# Designing a helical minibinder against FlgB

A long, helical protein surface poses a problem of mixed chemistry. Its leucines, isoleucines and aromatic rings offer nonpolar area to bury, but between them lie polar groups that are costly to remove from water unless they find new partners. Our target, the flagellar basal body rod protein FlgB from Planctomycetota, presents such a surface to a 70-residue minibinder with two helices.

Target sequence: MGLSDTNVVLLSKLLDLTATKNKVIANNIANVNTPGYKKSDVSFEKELIKAVESKDIRKIQNLQESISVSNAKGTRKSGNNVDLDQELVSFYQMSDRHNIYLEILSQKFKGMIAAIQGK

Starting binder: SELEEIKKTAEENIKKMDEFQAREKKLIKAIKKDPEDEKLQKELAKFYKESSKALKKILKHYIIFSKILQ

All structures and binding outcomes here are computed predictions, not measurements. Each mutant carries one substitution and is compared with the baseline, the best design so far.

## 1. Ile64 to Glu

For the Ile64 to Glu mutant, predicted affinity stays level with the baseline. Neither side chain at this position on the binder's second helix makes a lasting contact with FlgB, which probably explains why a charge is tolerated. The starting design remains the baseline.

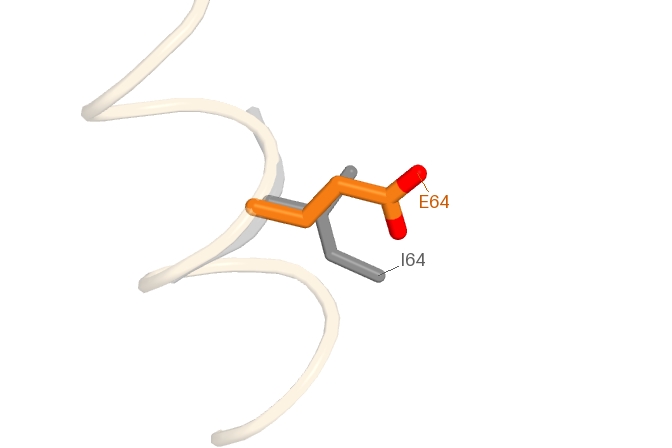
Binder Ile64 (gray) to Glu (orange), with no target residue, blue in other close-ups, near enough to draw. These views use one predicted model apiece and draw its polar contacts as dashes; a bond that most other predictions lack is treated as absent in the text.

## 2. Ala10 to Leu

Our prediction for Ala10 to Leu is probably no real difference in affinity. On the first helix, alanine already meets target Phe109 and Ile113. Leucine also reaches target Met112, but binder Phe65 loses its contact with that methionine, so the extra bulk may simply trade one contact for another. Alanine stays.

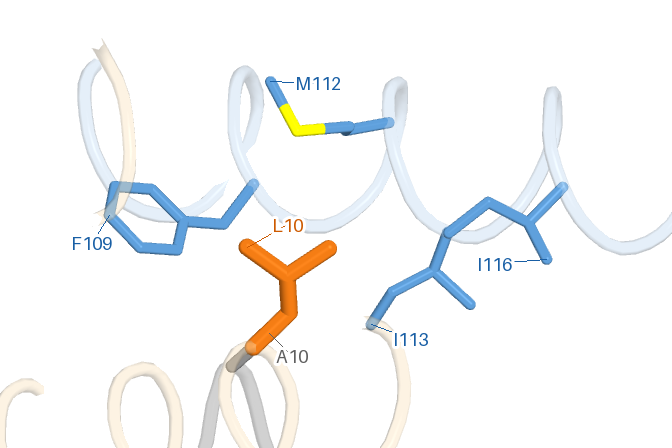
Ala10 to Leu, beside target Phe109, Met112, Ile113 and Ile116.

## 3. Tyr48 to Arg

With Tyr48 to Arg, the modelled association seems to hold. This second-helix tyrosine touches target Ala19 and Phe91 and hydrogen-bonds to Asn22; arginine keeps only Ala19 and adds His98. Binder Ser52 gains a hydrogen bond to target Asp16, while binder Gln41 shifts from target Ile29 and Ala30 to Phe91. Gains and losses may cancel, and tyrosine is retained.

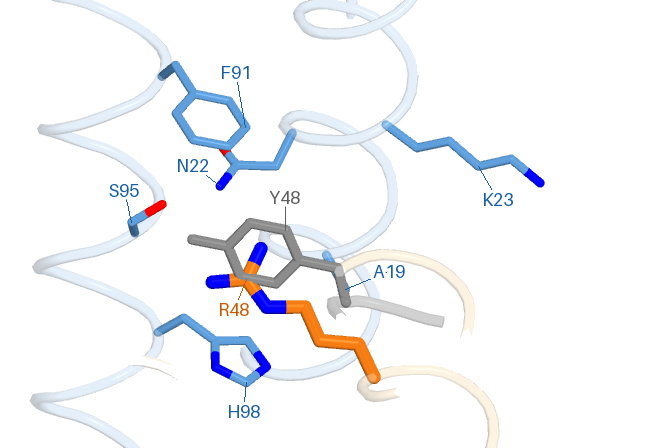
Tyr48 to Arg, with target Ala19, Asn22, Phe91 and His98.

## 4. Glu24 to Trp

As a variant of the baseline, Glu24 to Trp is predicted to be a weaker binder. From the first helix, glutamate hydrogen-bonds to target Ser95 and Asn99. Tryptophan covers both without bonding to them. Contacts also shift elsewhere, including a new salt bridge from binder Lys56 to target Asp16, but the likely cost is leaving polar groups covered and unpartnered. The substitution is dropped.

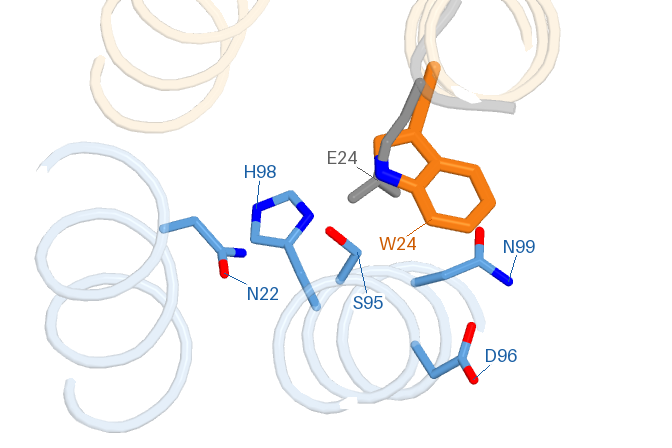
Glu24 to Trp, near target Ser95, Asp96, His98 and Asn99.

## 5. Ile14 to Val

For Ile14 to Val, computed affinity is about unchanged. Valine is one carbon smaller, yet still reaches target Phe109 and Lys110 from the first helix, and binder Lys7 picks up target Ile116. The extra carbon appears dispensable, though the baseline keeps isoleucine.

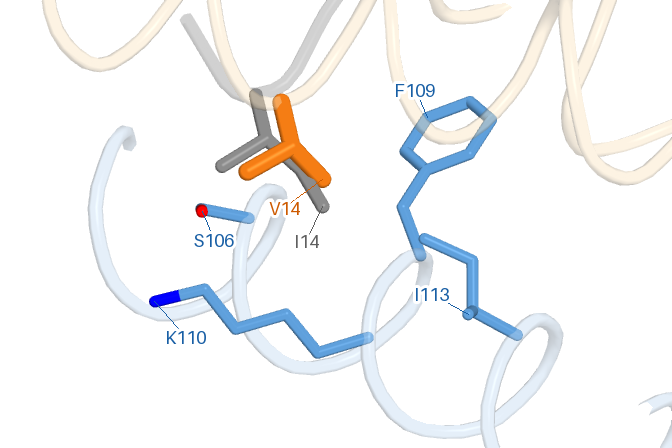
Ile14 to Val, with target Ser106, Phe109, Lys110 and Ile113.

## 6. Ser52 to Tyr

The prediction for Ser52 to Tyr is a probable gain in affinity. Serine, midway along the second helix, only grazes target Ala19. Tyrosine lies against target Leu15, Thr18, Ala19, His98 and Tyr101, spanning two helical segments. Binder Phe47 and Ser51 also engage target His98, and binder Tyr48 reaches target Ser95, although some contacts around the binder's loop disappear.

Replacing a small polar side chain plausibly improves nonpolar burial in this design, and the neighbors' adjustments may contribute. Tyr52 enters the baseline.

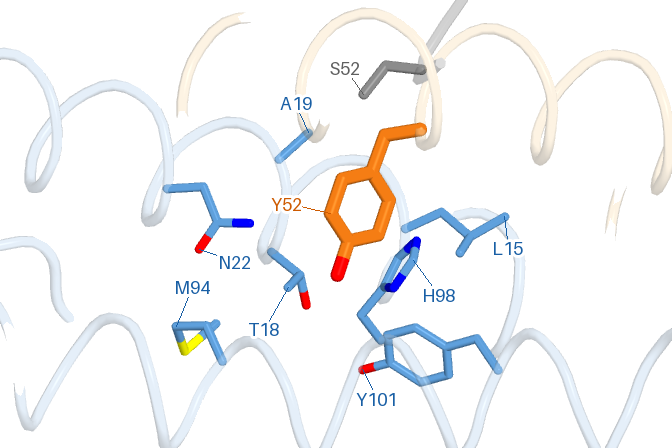
Ser52 to Tyr, among target Leu15, Thr18, Ala19, His98 and Tyr101.

## 7. Ile31 to Leu

With Ile31 to Leu, predicted binding seems to hold steady. Near the end of the first helix, isoleucine only brushes target Leu88 and Tyr92, whereas leucine rests against Tyr92. Binder Met17 and Glu36 lose touch with target Phe109 and Leu84, respectively, perhaps offsetting the closer fit. Leucine is not carried forward.

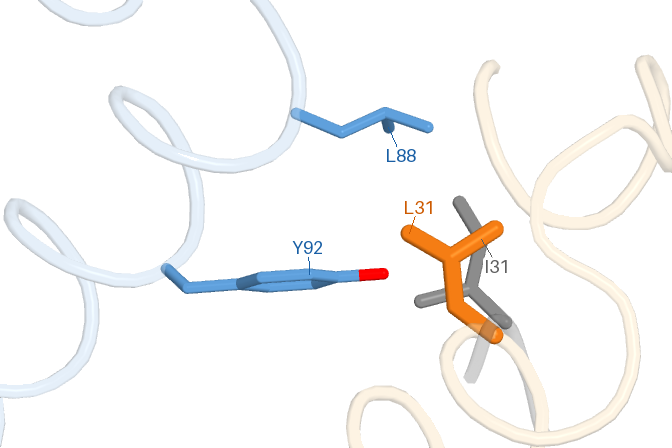
Ile31 to Leu, beside target Leu88 and Tyr92.

## 8. Tyr62 to Phe

The Tyr62 to Phe mutant is expected to bind as effectively as the baseline. Without its hydroxyl, this second-helix ring still meets target Lys108, Phe109 and Met112. It loses target Leu3, and binder Met17 loses target Phe109, at no evident cost. The hydroxyl seems to contribute little, and the baseline is unchanged.

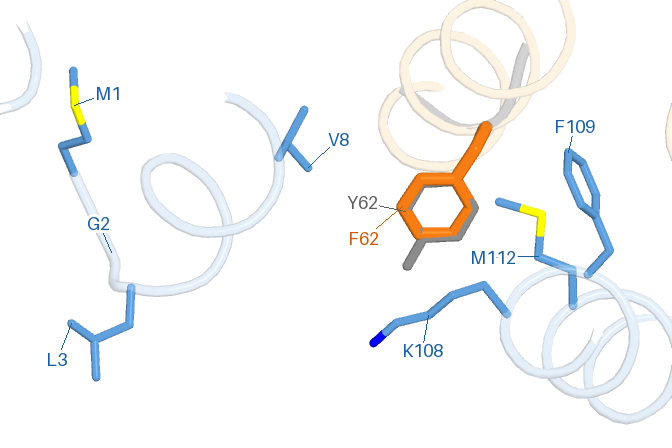
Tyr62 to Phe, with target Leu3, Lys108, Phe109 and Met112.

## 9. Tyr62 to Leu

For Tyr62 to Leu, predicted affinity again stays level. Leucine preserves tyrosine's contacts with target Leu3, Lys108, Phe109 and Met112. This suggests that nonpolar bulk is sufficient here, even without an aromatic ring. Tyrosine remains in place.

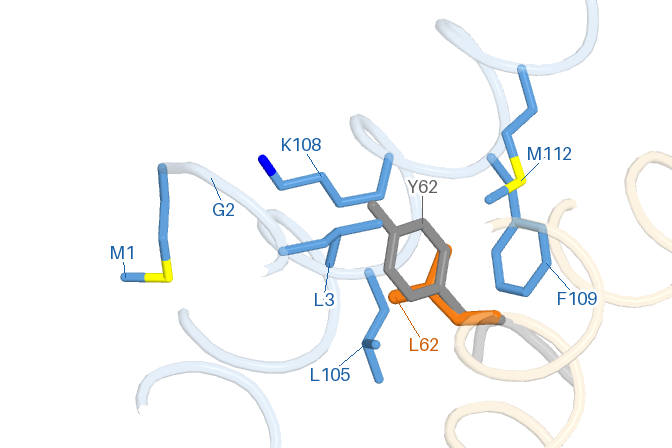
Tyr62 to Leu, near target Leu3, Leu105, Lys108, Phe109 and Met112.

## 10. Lys32 to Val

The computed verdict on binder Lys32 to Val is a probable loss in affinity. Both side chains touch target Tyr92 from the end of the first helix, so the contacts do not explain the result. Lysine's long chain may lie better across the ring, or valine, branched close to the backbone, may suit the helix less well. Lysine stays.

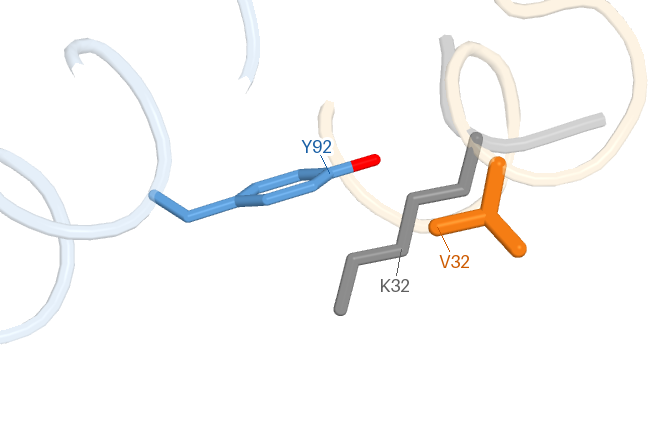
Binder Lys32 to Val, beside target Tyr92.

## 11. Ser51 to Tyr

With Ser51 to Tyr, the modelled association seems to improve. Both side chains touch and hydrogen-bond to target His98 from the second helix, but a ring may offer the histidine a broader surface.

The effects spread. Binder Lys7 gains target Ile116, binder Ile28 regains target Phe91, and binder Lys42 hydrogen-bonds to the backbone of target Ala30. Meanwhile, binder Glu24 releases target His98, and binder Gln21 loses its hydrogen bond to target Asn99. The benefit may therefore come partly from a resettling of the interface. Tyr51 joins Tyr52 in the baseline.

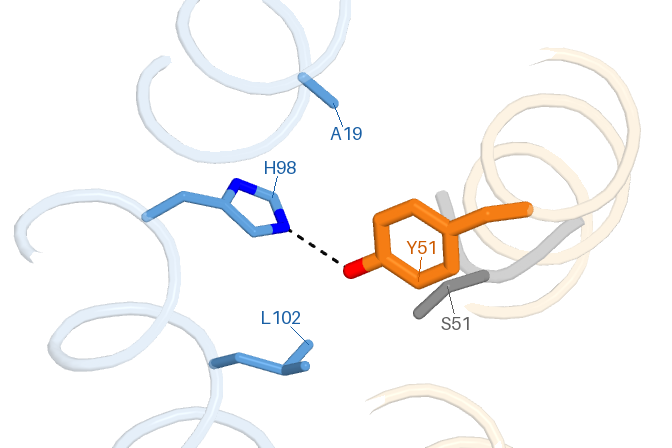
Ser51 to Tyr, with target Ala19, His98 and Leu102.

## 12. Ile58 to Tyr

As a variant of this new baseline, Ile58 to Tyr is predicted to bind about equally well. Isoleucine on the second helix sits against target Phe109, while tyrosine only skims it and Leu105. Binder His61 gains contact with that phenylalanine, possibly compensating, and binder Ile63 loses target Ser12. A larger side chain need not fit more closely. Isoleucine is kept.

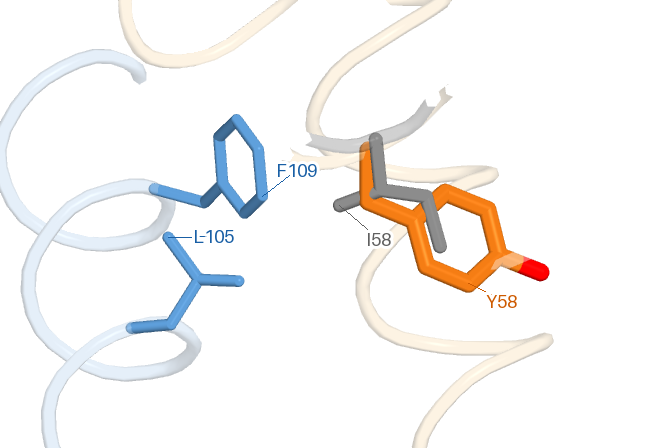
Ile58 to Tyr, beside target Leu105 and Phe109.

## 13. Glu24 to Arg

For Glu24 to Arg, computed affinity stays level despite the charge reversal. Arginine preserves the hydrogen bonds to target Ser95 and Asn99. Binder Gln21 trades target Leu102 for a bond to Asn99, and binder Tyr48 gains target Ala26. Taken with the tryptophan mutant, this suggests that hydrogen bonding matters more here than the sign of the charge. Glutamate stays.

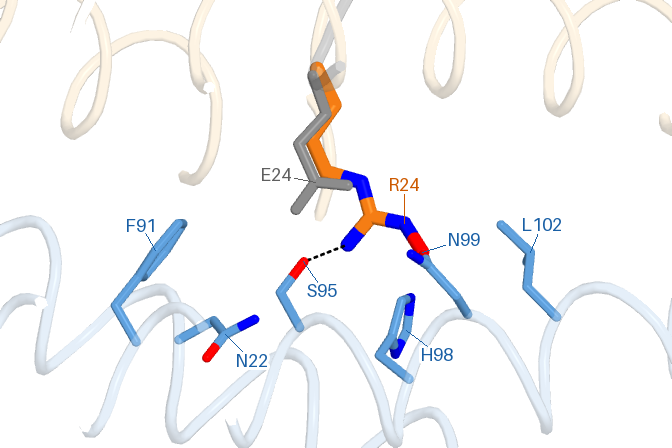
Glu24 to Arg, near target Ser95, His98, Asn99 and Leu102.

## 14. Tyr52 to Ala

Our prediction for Tyr52 to Ala is probably no real change in affinity. In the current baseline, Tyr52 has different partners than when it arrived: it hydrogen-bonds to target Asp16 and Thr20 and leans on Ala19 and Lys23. Alanine merely grazes that lysine.

The contacts do not explain why so much can be given up. Perhaps the ring matters less once binder Tyr51 is present, since a residue's value can depend on its neighbors. The baseline keeps Tyr52.

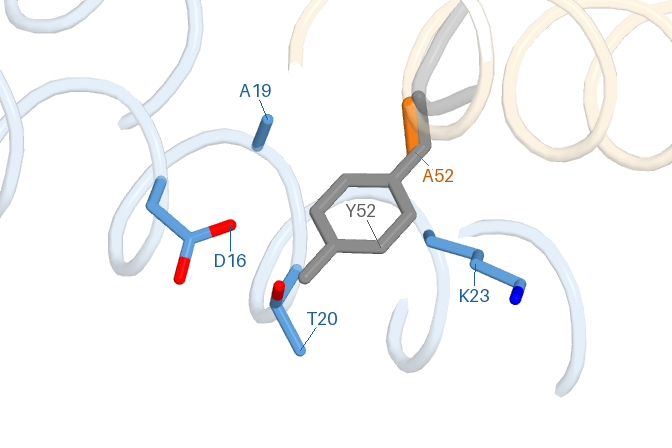
Tyr52 to Ala, with target Asp16, Ala19, Thr20 and Lys23.

## 15. Tyr62 to Phe

With Tyr62 to Phe, now made alongside Tyr51, the predicted association again seems to hold. Either ring contacts target Val8, Leu11, Leu105, Lys108, Phe109 and Met112. This largely nonpolar patch appears indifferent to the hydroxyl, and the substitution is not adopted.

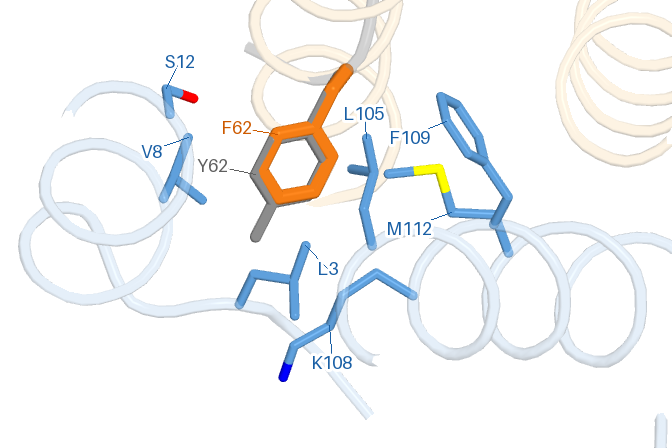
Tyr62 to Phe, among target Val8, Leu105, Lys108, Phe109 and Met112.

## 16. Gln41 to Met

The Gln41 to Met mutant is computed to be as effective a binder as the baseline. Early in the second helix, glutamine touches target Ile29; methionine keeps that contact and adds Leu84. The extra nonpolar contact may be too peripheral to matter, and glutamine stays.

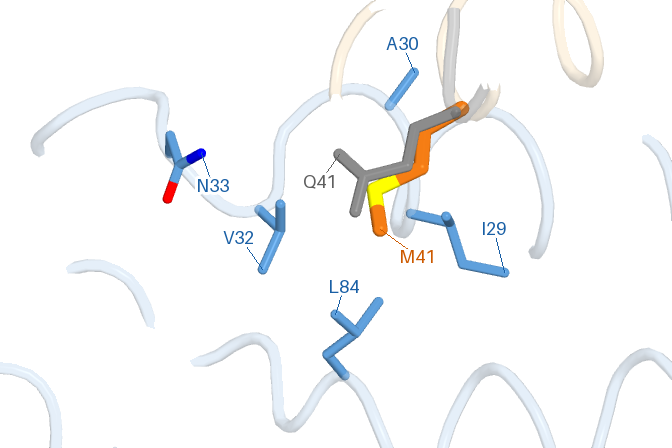
Gln41 to Met, with target Ile29, Ala30, Val32, Asn33 and Leu84.

## What this target wants from a binder

The best design combines Ser51 to Tyr with Ser52 to Tyr. It is predicted to bind far better than the starting design, and its interface is modelled with confidence.

Final binder: SELEEIKKTAEENIKKMDEFQAREKKLIKAIKKDPEDEKLQKELAKFYKEYYKALKKILKHYIIFSKILQ

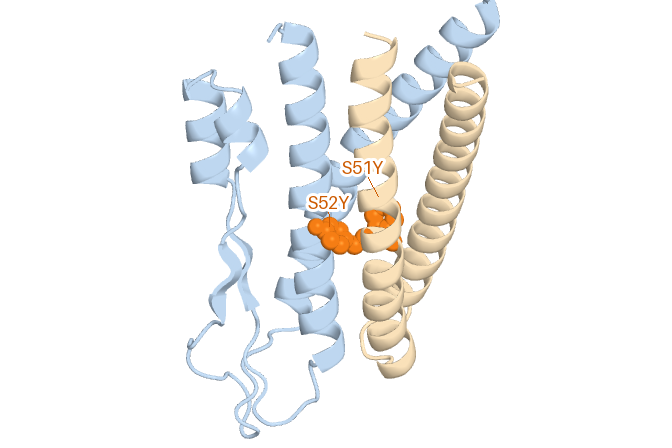
The final complex, with the target pale blue, the binder pale orange and the substituted Tyr51 and Tyr52 side chains as orange spheres.

The predictions favor a long nonpolar face interrupted by well-placed hydrogen bonds. Binder Ala10, Ile14, Met17, Ile58, Tyr62, Phe65 and Leu69 cover the region around target Phe109, Met112, Ile113 and Ile116. The tested positions there, 10, 14, 58 and 62, accept other largely nonpolar side chains without improving.

The predicted gains come from the middle of the binder's second helix. Tyrosine is favored over serine at position 51, against target His98, and at position 52, although alanine serves about as well there once Tyr51 is present. Nearby, binder position 48 accepts tyrosine or arginine.

On the first helix, the predictions favor a side chain of either charge at position 24 that can hydrogen-bond to target Ser95 and Asn99, and lysine at position 32 beside target Tyr92. They argue against covering that polar pair with tryptophan, and against shortening the lysine to valine.